Q: What surface does this antibody Fv cover on its target, an Hpt domain-containing protein from Desulfobacterales?

Target sequence: MKQTITVKSKIKKFIPQFLENTKNDIELLKKSLQAKNYDEIHRNAHSMKGYAKPFGFGYLGELAAQLQQAAKDQAFEDAESLIEELDEYYDNIEIVYS

Starting design: VH: EVQLVQSGAEVKKPGASVKVSCKASGYIFTLGVFYWVRQAPGQGLEWIGEIFPYENKRNFNEKFKSRATLTVDTSTSTAYLELSSLRSEDTAVYYCARGFWLGYWGQGTLVTVSS VL: DIQMTQSPSSLSASVGDRVTITCKASQNIDDKLAWFQQKPGKAPKGLIRSATKLQSGVPSRFSGSGSGTDFTLTISSLQPEDFATYYCQQLYSNNYTFGQGTKVEIK

Structure prediction before any mutation:
């Protein structure tokens, strides 16, 4: 189930912080979902969508975009499923540098 | 709710091919992974392979790599497993499953290979 | 290929019992282990991912522990609906092998 991501070697030094930030954002999303805080989910998903693509994490960006829309619609079950997918995706990332 | 509905049972002769479909409904079909498993009668589970539609990437159990083809049609939200050069030991129930954590499974498709 | 060995192959238990099933990997798989429940004639159902993370909708009486090579599924108080076959699977290598299964039967 590994999700292999090819990242440019020139940004390698920024990847540890990127991964830590992504993990923290996912944990915040879990808490916001429990609180049904859709404004916080929307803002966090927007931020993740913005930072994912430049680091080469296109799939992460697509999940975040869908989560942003689910939060706008206040669709609890959809947001729950997308946050679960984000969490599993993060756990299965394997980075290859080019 | 994510649901996976598979095609009906098939009876095939040795040497033939079979194509099992798995129609998904739900949120993230075109982005998520599809995963294929089989179970011979009275036996355990055997992983066949997976397809990542977003990446257009496939990984296979080496045992099946030369005979198995995995595809996805995003316009119909349907994943396909094609297994060629069938033998009697390919008789099994074939399952599709979805998501990184495999929480969603199809109902299974019985493929019987007999002369 | 990574071999996954489950113990026991079968067990008999009563409603209310604590049940433990073990799974041993032939090499380190970190936390890349999933547990599944399967009832006769049904598709498998995911219980636990990443060794310890309970899937959505799975009762809290199910728990997973372990890392590396030794893993355990625990059912803290067995219920009538828990009589089934349980499988572990490693998701570490490029060939996601299953354990042989553990059948849990009513005593």
């Amino acid at each position: 189930m590994k999700q292999t991501i090819t990242v440019k070697s020139k940004i390698k030094k920024f990847i540890p912080q990127f991964l830590e930030n992504t993990k923290n954002d996912i944990e915040l999303l879990k808490k916001s979902l429990q609180a049904k805080n859709y404004d916080e989910i929307h803002r966090n998903a927007h931020s993740m969508k913005g930072y994912a693509k430049p680091f080469g994490f296109g799939y992460l960006g697509e999940l975040a975009a869908q989560l942003q829309q689910a939060a706008k619609d206040q669709a609890f079950e959809d947001a729950e499923s997308l946050i679960e997918e984000l969490d599993e995706y993060y756990d299965n990332i394997e980075i290859v540098y080019s | 709710e994510v649901q996976l509905v598979q095609s009906g049972a098939e009876v095939k002769k040795p040497g033939a091919s079979v194509k099992v479909s798995c129609k998904a409904s739900g949120y993230i079909f075109t982005l998520g992974v599809f995963y294929w498993v089989r179970q011979a009668p009275g036996q355990g589970l055997e992983w066949i392979g997976e397809i990542f539609p977003y990446e257009n990437k496939r990984n296979f159990n080496e045992k099946f790599k030369s005979r198995a083809t995995l595809t996805v049609d995003t316009s119909t939200s349907t994943a396909y497993l094609e297994l060629s050069s069938l033998r009697s030991e390919d008789t099994a129930v074939y399952y599709c499953a979805r998501g990184f954590w495999l929480g969603y499974w199809g109902q299974g498709t019985l493929v019987t290979v007999s002369s | 290929d990574i071999q996954m060995t489950q113990s026991p192959s079968s067990l008999s238990a009563s409603v209310g019992d604590r049940v433990t099933i073990t799974c041993k990997a032939s090499q380190n798989i970190d936390d890349k282990l999933a547990w599944f429940q399967q009832k006769p004639g049904k598709a498998p159902k995911g219980l636990i991912r990443s060794a310890t993370k309970l899937q959505s909708g799975v009762p809290s009486r199910f728990s997973g522990s372990g890392s590396g090579t030794d893993f355990t599924l625990t059912i803290s108080s067995l219920q009538p609906e828990d009589f089934a076959t349980y499988y572990c699977q490693q998701l570490y290598s490029n060939n996601y092998t299953f354990g042989q299964g553990t059948k849990v039967e009513i005593k």

A: It covers a mostly helical face, including Tyr59 and an acidic stretch from Glu84 to Asp91, plus the target's N-terminus. Binder residues carry VH or VL here, and all others are the target's. Numbering is sequential along each chain. Every structure and binding outcome is computed, with no measured affinity behind it.

Q: What does VH L31Q/F100W with VL R49L do?

A: It is predicted to bind far worse than the start, with no reliable pose. VH Leu31 and VH Phe100 originally pack against Tyr59, while VL Arg49 forms salt bridges with Asp87 and Asp91. Losing that charge pairing may hurt, but the three effects cannot be separated.

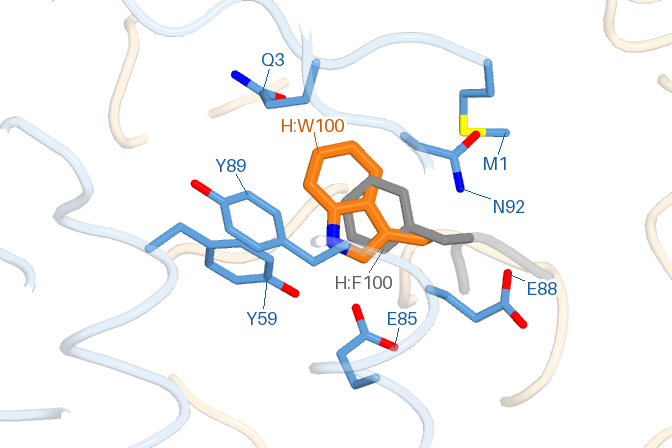
VH F100W near Met1, Tyr59 and Glu88, with the old side chain gray, the new one orange and target residues blue. In every panel, a dashed line is a polar contact in that particular model; the description keeps to bonds found in a majority of the models.

Q: And VH W101F/L102A with VL N95D?

A: Predicted binding is about the same. The smaller VH side chains give up packing on Glu84, Glu88 and Met1, while VH Glu50 picks up Met1, perhaps compensating. VL position 95 makes no lasting contact either way.

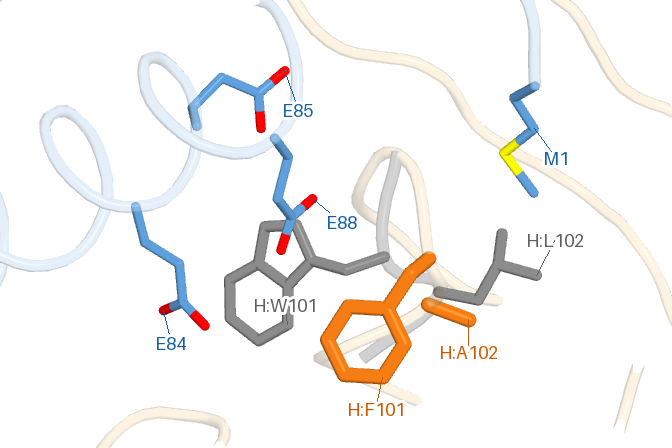
VH W101F/L102A beside Met1, Glu84 and Glu88.

Q: What about VH F100Y with VL S50T/Y96G?

A: The prediction hardly moves. VH Tyr100 trades Met1 for Gln3 and Asn92, and VL Thr50 hydrogen-bonds to Asp91, but VL Gly96 loses the packing on Met1. Gains and losses may cancel.

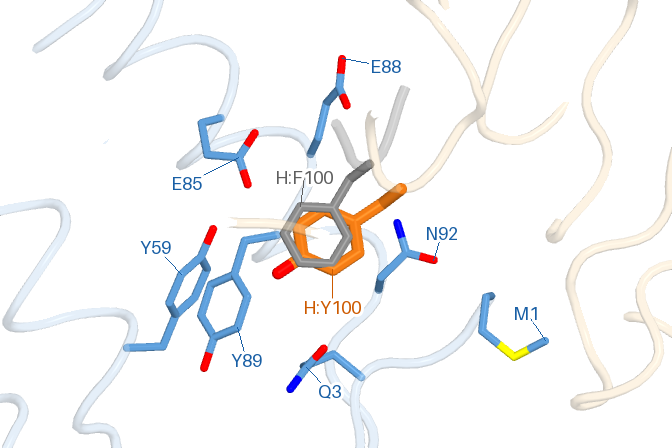
VH F100Y among Met1, Gln3, Tyr59 and Asn92.

Q: How does VH L31A/Y54D with VL K32P fare?

A: It is predicted to bind far worse, and its placement is uncertain. Asp puts a negative charge where VH Tyr54 lies against Glu62, which may repel it. Proline also cannot donate the hydrogen bond that VL Lys32 gives to Asp91's backbone.

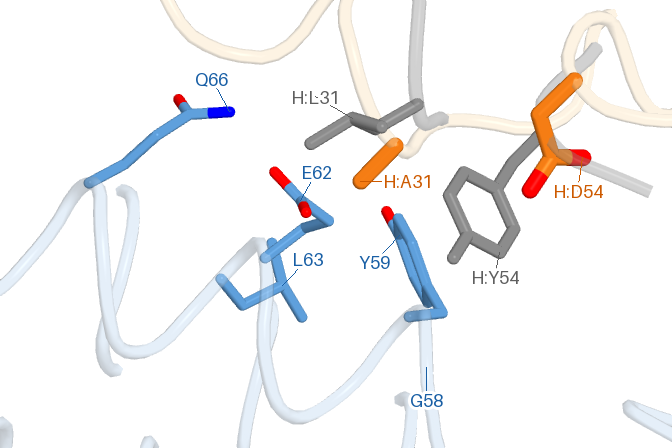
VH L31A/Y54D laid onto the earlier pose, near Tyr59, Glu62 and Gln66.

Q: What comes of VH V33N/G99T/L102M?

A: This variant is predicted to bind better and becomes the incumbent, the design that further changes build on. The changed residues explain little, since VH positions 33 and 102 lose their packing on Met1 and VH Thr99 only grazes Glu85 and Glu88. The benefit may be indirect: VH Phe52 now meets Tyr59, and VH Tyr54 hydrogen-bonds to Gly58's backbone.

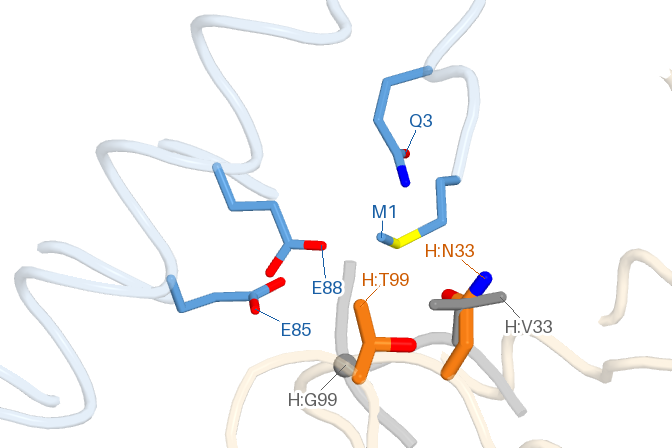
VH V33N/G99T with Met1, Gln3, Glu85 and Glu88.

Q: And VH F100N with VL Q55Y/L91M?

A: It is predicted to bind about as well as the incumbent, which stays. VH position 100 exchanges packing on Glu85 for packing and a backbone hydrogen bond with Glu88. VL Tyr55 only brushes Glu84, and VL Met91 has no steady partner.

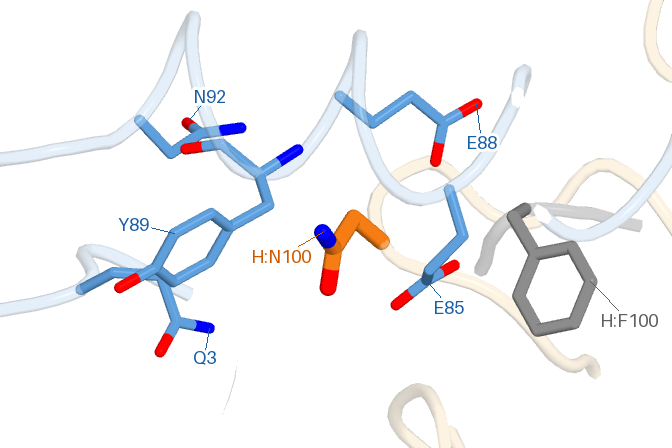
VH F100N near Glu85 and Glu88, with the old binder laid onto the new pose.

Q: What about VH K57E/F100N with VL Q55Y?

A: Predicted binding is far worse, with no dependable pose. This differs from the previous step only by adding VH K57E and omitting VL L91M. Extra negative charge may suit an acidic target poorly, though VH Lys57's faint contact with Thr4 does not explain the drop.

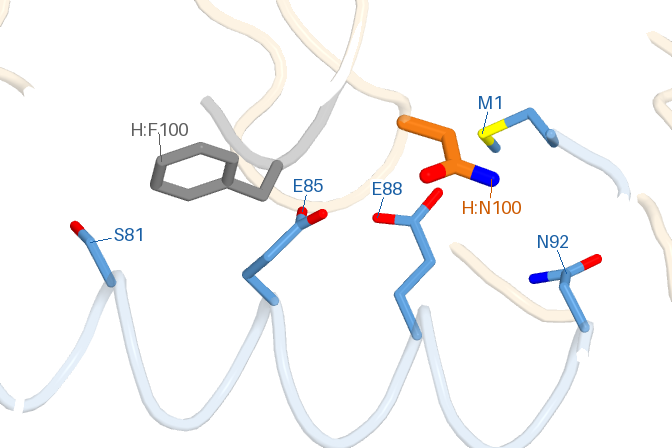
VH F100N laid onto the earlier pose, beside Glu85 and Glu88.

Q: How does VH F100V with VL K53R/N94A compare?

A: It is predicted to bind worse. VH Val100 packs against Glu88 instead of Glu85, and VL Ala94 makes no stable contact. VL Arg53 keeps the salt bridges to Asp87 and Asp91 but approaches the positive Lys30. That repulsion may count, as may losing the recently gained contacts of VH Phe52 and VH Tyr54.

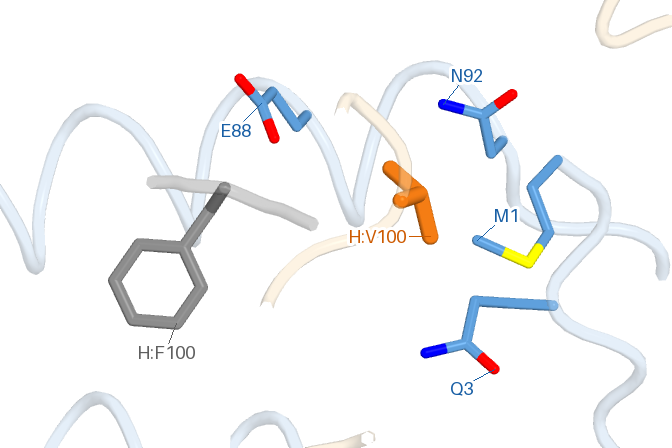
VH F100V near Glu88 and Asn92, with the old binder laid onto the new pose.

Q: What happens with VH T30P/F100G/W101F?

A: Predicted binding is essentially unchanged. The pose shifts, with VH Phe101 settling on Glu88 and VH Arg98 pairing with Glu85. These gains may offset the contacts that VH Leu31 and VH Gly32 lose with Tyr59.

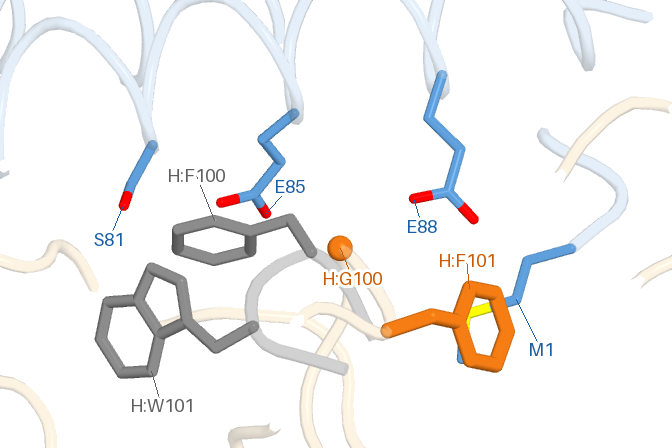
VH F100G/W101F beside Ser81, Glu85 and Glu88.

Q: And VH I28T/F100N with VL Q55Y?

A: This combination is predicted to bind better and is carried forward. Where VH Phe100 rests on Glu85, Asn hydrogen-bonds to Gln3 and Met1's backbone, and through its own backbone to Glu88. VH Thr99 and VH Trp101 also bond to Glu88, VH Tyr35 bonds to Met1, and VL Tyr55 packs against Glu84. A small amide seems to suit this polar site, yet the same pair of changes brings no gain in two earlier steps. VH Thr28 may therefore matter, though it only skims Gln66, or the earlier companions may mask a benefit.

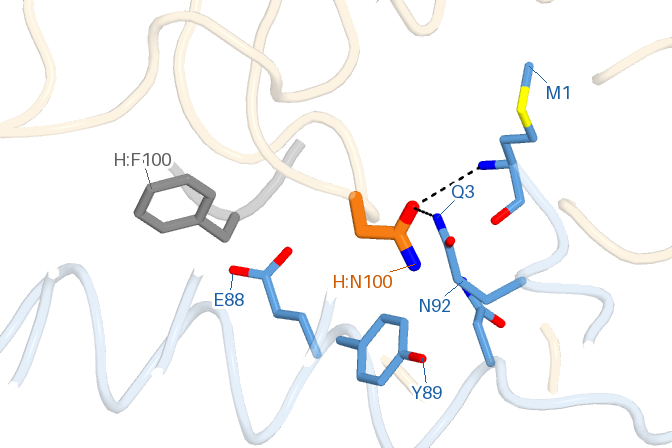
VH F100N with Met1, Gln3 and Glu88, the old binder laid onto the new pose.

Q: What does VH T28Y/F52Y/W101S do?

A: It is predicted to bind far worse. Serine loses the hydrogen bonds and broad packing of VH Trp101, which spans Glu88, Asp91 and Asn92. VH Tyr52 keeps Gln3 but leaves Met1 and Tyr59. New packing of VH Tyr28 on Gln66 apparently cannot compensate.

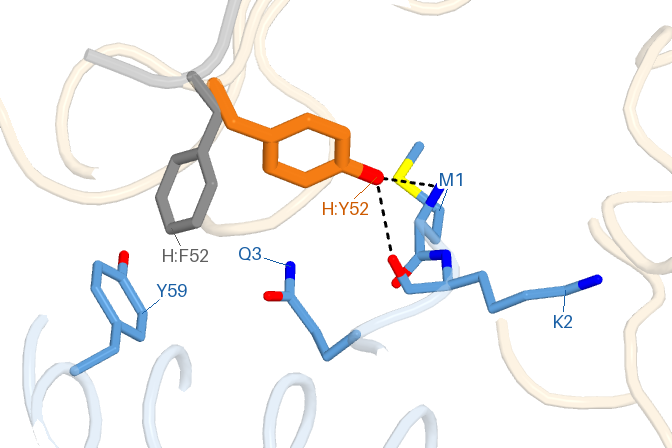
VH F52Y near Met1, Gln3 and Tyr59.

Q: What about VH Y35V with VL S50K/K53H?

A: The predicted binding is far worse. VL Lys50 gains a salt bridge to Asp91, but VL His53, usually uncharged, leaves Asp87 and Asp91 for Glu84. VH Val35 loses the bond to Met1, and VH residues 99 to 101 lose bonds to Glu88, suggesting wider disruption.

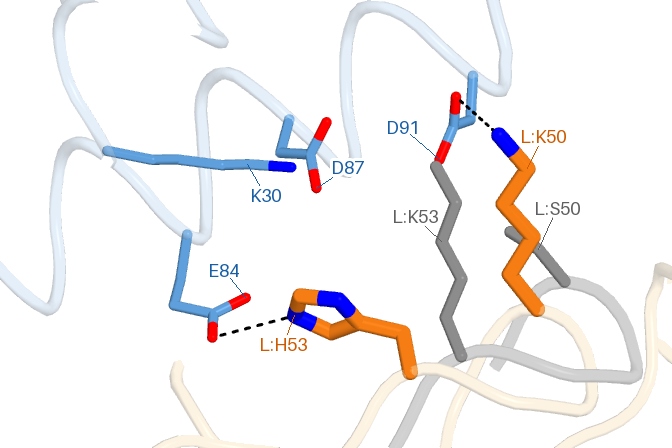
VL S50K/K53H with Lys30, Glu84, Asp87 and Asp91.

Q: How does VH G26N/Y54H/W101V fare?

A: It is predicted to bind worse. VH His54 preserves the packing but not the bond to Gly58, perhaps because it is shorter than tyrosine. VH Val101 rests on Glu85, giving up tryptophan's hold on Glu88, Asp91 and Asn92. VH position 26 stays marginal.

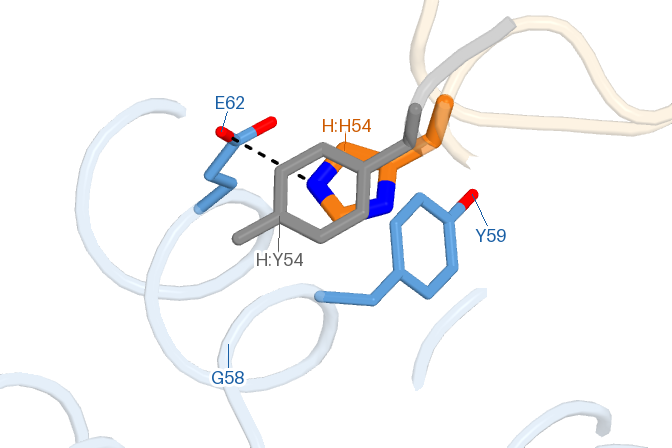
VH Y54H beside Gly58, Tyr59 and Glu62.

Q: And VH L31F/N59I with VL K32T?

A: Far worse binding is predicted, without a trustworthy pose. Phenylalanine may crowd the spot where VH Leu31 meets Glu62, and threonine may be too short to replace VL Lys32's bond to Asp91.

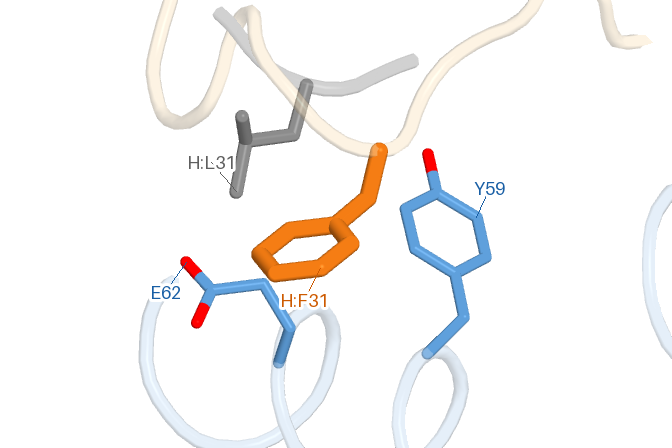
VH L31F laid onto the earlier pose, near Tyr59 and Glu62.

Q: What comes of VH Y104E with VL K32R/Y96L?

A: It is predicted to bind better and becomes the incumbent. Where lysine bonds to Asp91's backbone, VL Arg32 lies against Lys2 and bonds to Asn92 and the backbones of Asn92 and Ile93, as suits its branched set of donors. VH Thr28 gains bonds to Asp78, and VH Phe29 to Gln66. Together these may outweigh VH position 104 losing Glu84 and VL position 96 losing Met1.

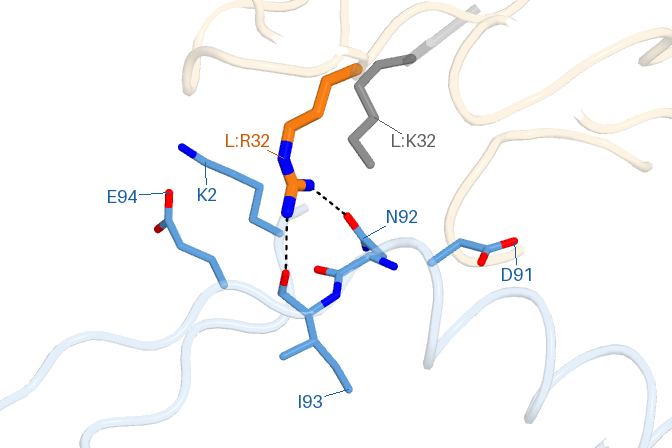
VL K32R among Lys2, Asp91, Asn92 and Ile93.

Q: What about VH Y54K/N59R with VL S50G?

A: This step is predicted to bind far worse. VH Lys54 gains a salt bridge to Glu62 but loses Gly58, VH Arg59 stays on Met1, and VL Gly50 drops a faint contact with Asp91. The bonds to Asp78 and Gln66 also vanish, so the new charge pair seems a poor trade.

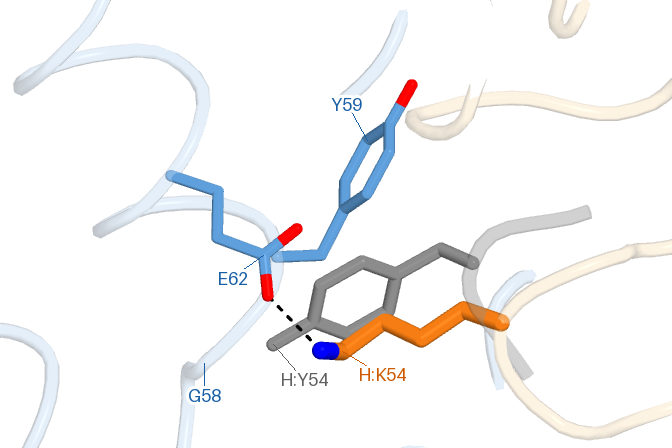
VH Y54K with Gly58, Tyr59 and Glu62.

Q: How does VH F29S/T99N/W101F compare?

A: It is predicted to bind far worse, although VH Ser29 adds bonds to Tyr59 and Glu85. VH Asn99 and VH Phe101 both lose hydrogen bonds to Glu88, the latter perhaps for want of tryptophan's ring NH. VH Thr28 also releases Asp78.

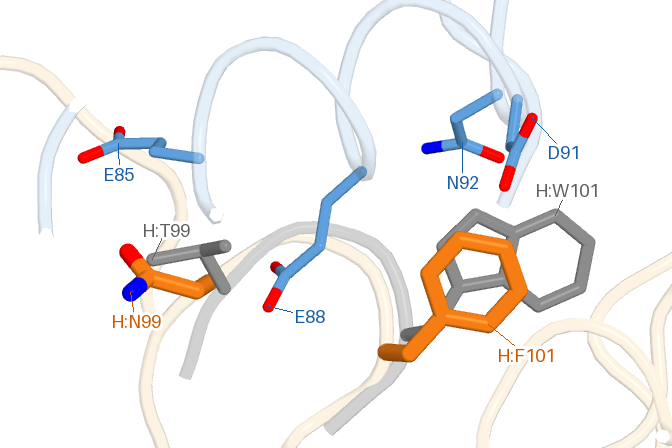
VH T99N/W101F beside Glu85, Glu88, Asp91 and Asn92.

Q: And VH T28S/K57R with VL S50F?

A: Binding is predicted to be far worse. VH Arg57 keeps Met1 and VL Phe50 packs against Asp91, but VH Ser28 loses Asp78 despite retaining a hydroxyl, and its neighbours lose bonds to Gln66 and Glu85. Threonine's methyl may help position this loop, though the other changes could also disturb it.

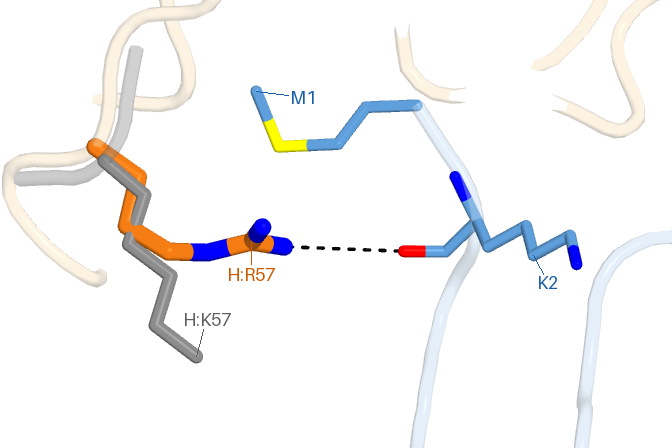
VH K57R near Met1 and Lys2.

Q: Which design comes out best overall?

A: The incumbent, carrying VH I28T/V33N/G99T/F100N/L102M/Y104E and VL K32R/Q55Y/Y96L, is predicted to bind far better than the start, with a confidently modelled interface.

Its sequence: VH: EVQLVQSGAEVKKPGASVKVSCKASGYTFTLGNFYWVRQAPGQGLEWIGEIFPYENKRNFNEKFKSRATLTVDTSTSTAYLELSSLRSEDTAVYYCARTNWMGEWGQGTLVTVSS VL: DIQMTQSPSSLSASVGDRVTITCKASQNIDDRLAWFQQKPGKAPKGLIRSATKLYSGVPSRFSGSGSGTDFTLTISSLQPEDFATYYCQQLYSNNLTFGQGTKVEIK

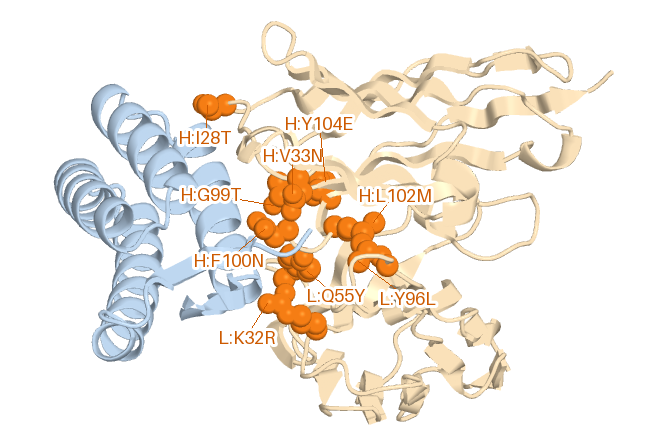
The whole final complex, with the target pale blue, the binder pale orange and side chains that differ from the start as orange spheres.

Q: So what does this target want from a binder?

A: The predictions favor hydrogen bonds across its acidic face, framed by aromatic packing and well-placed positive charge. Because changes come in groups, each single preference is an inference.

At the centre, they favor small polar VH Thr99 and VH Asn100 with the broad ring of VH Trp101, all bonding to Glu88. Aromatic VH Phe52 and VH Tyr54 cover Tyr59, while VH Tyr35 bonds to Met1. VH Thr28 and VH Thr30 offer hydroxyls to Asp78 and Glu85. Positive VL Arg49 and VL Lys53 pair with Asp87 and Asp91, and VL Arg32 reaches Asn92 and Ile93.

They disfavor replacing VH Leu31 or VH Tyr54, removing the charge at VL position 49 or 53, and shrinking VH Trp101 once it bonds to Glu88, although phenylalanine is tolerated there earlier. They also weigh against adding a salt bridge at the cost of established hydrogen bonds.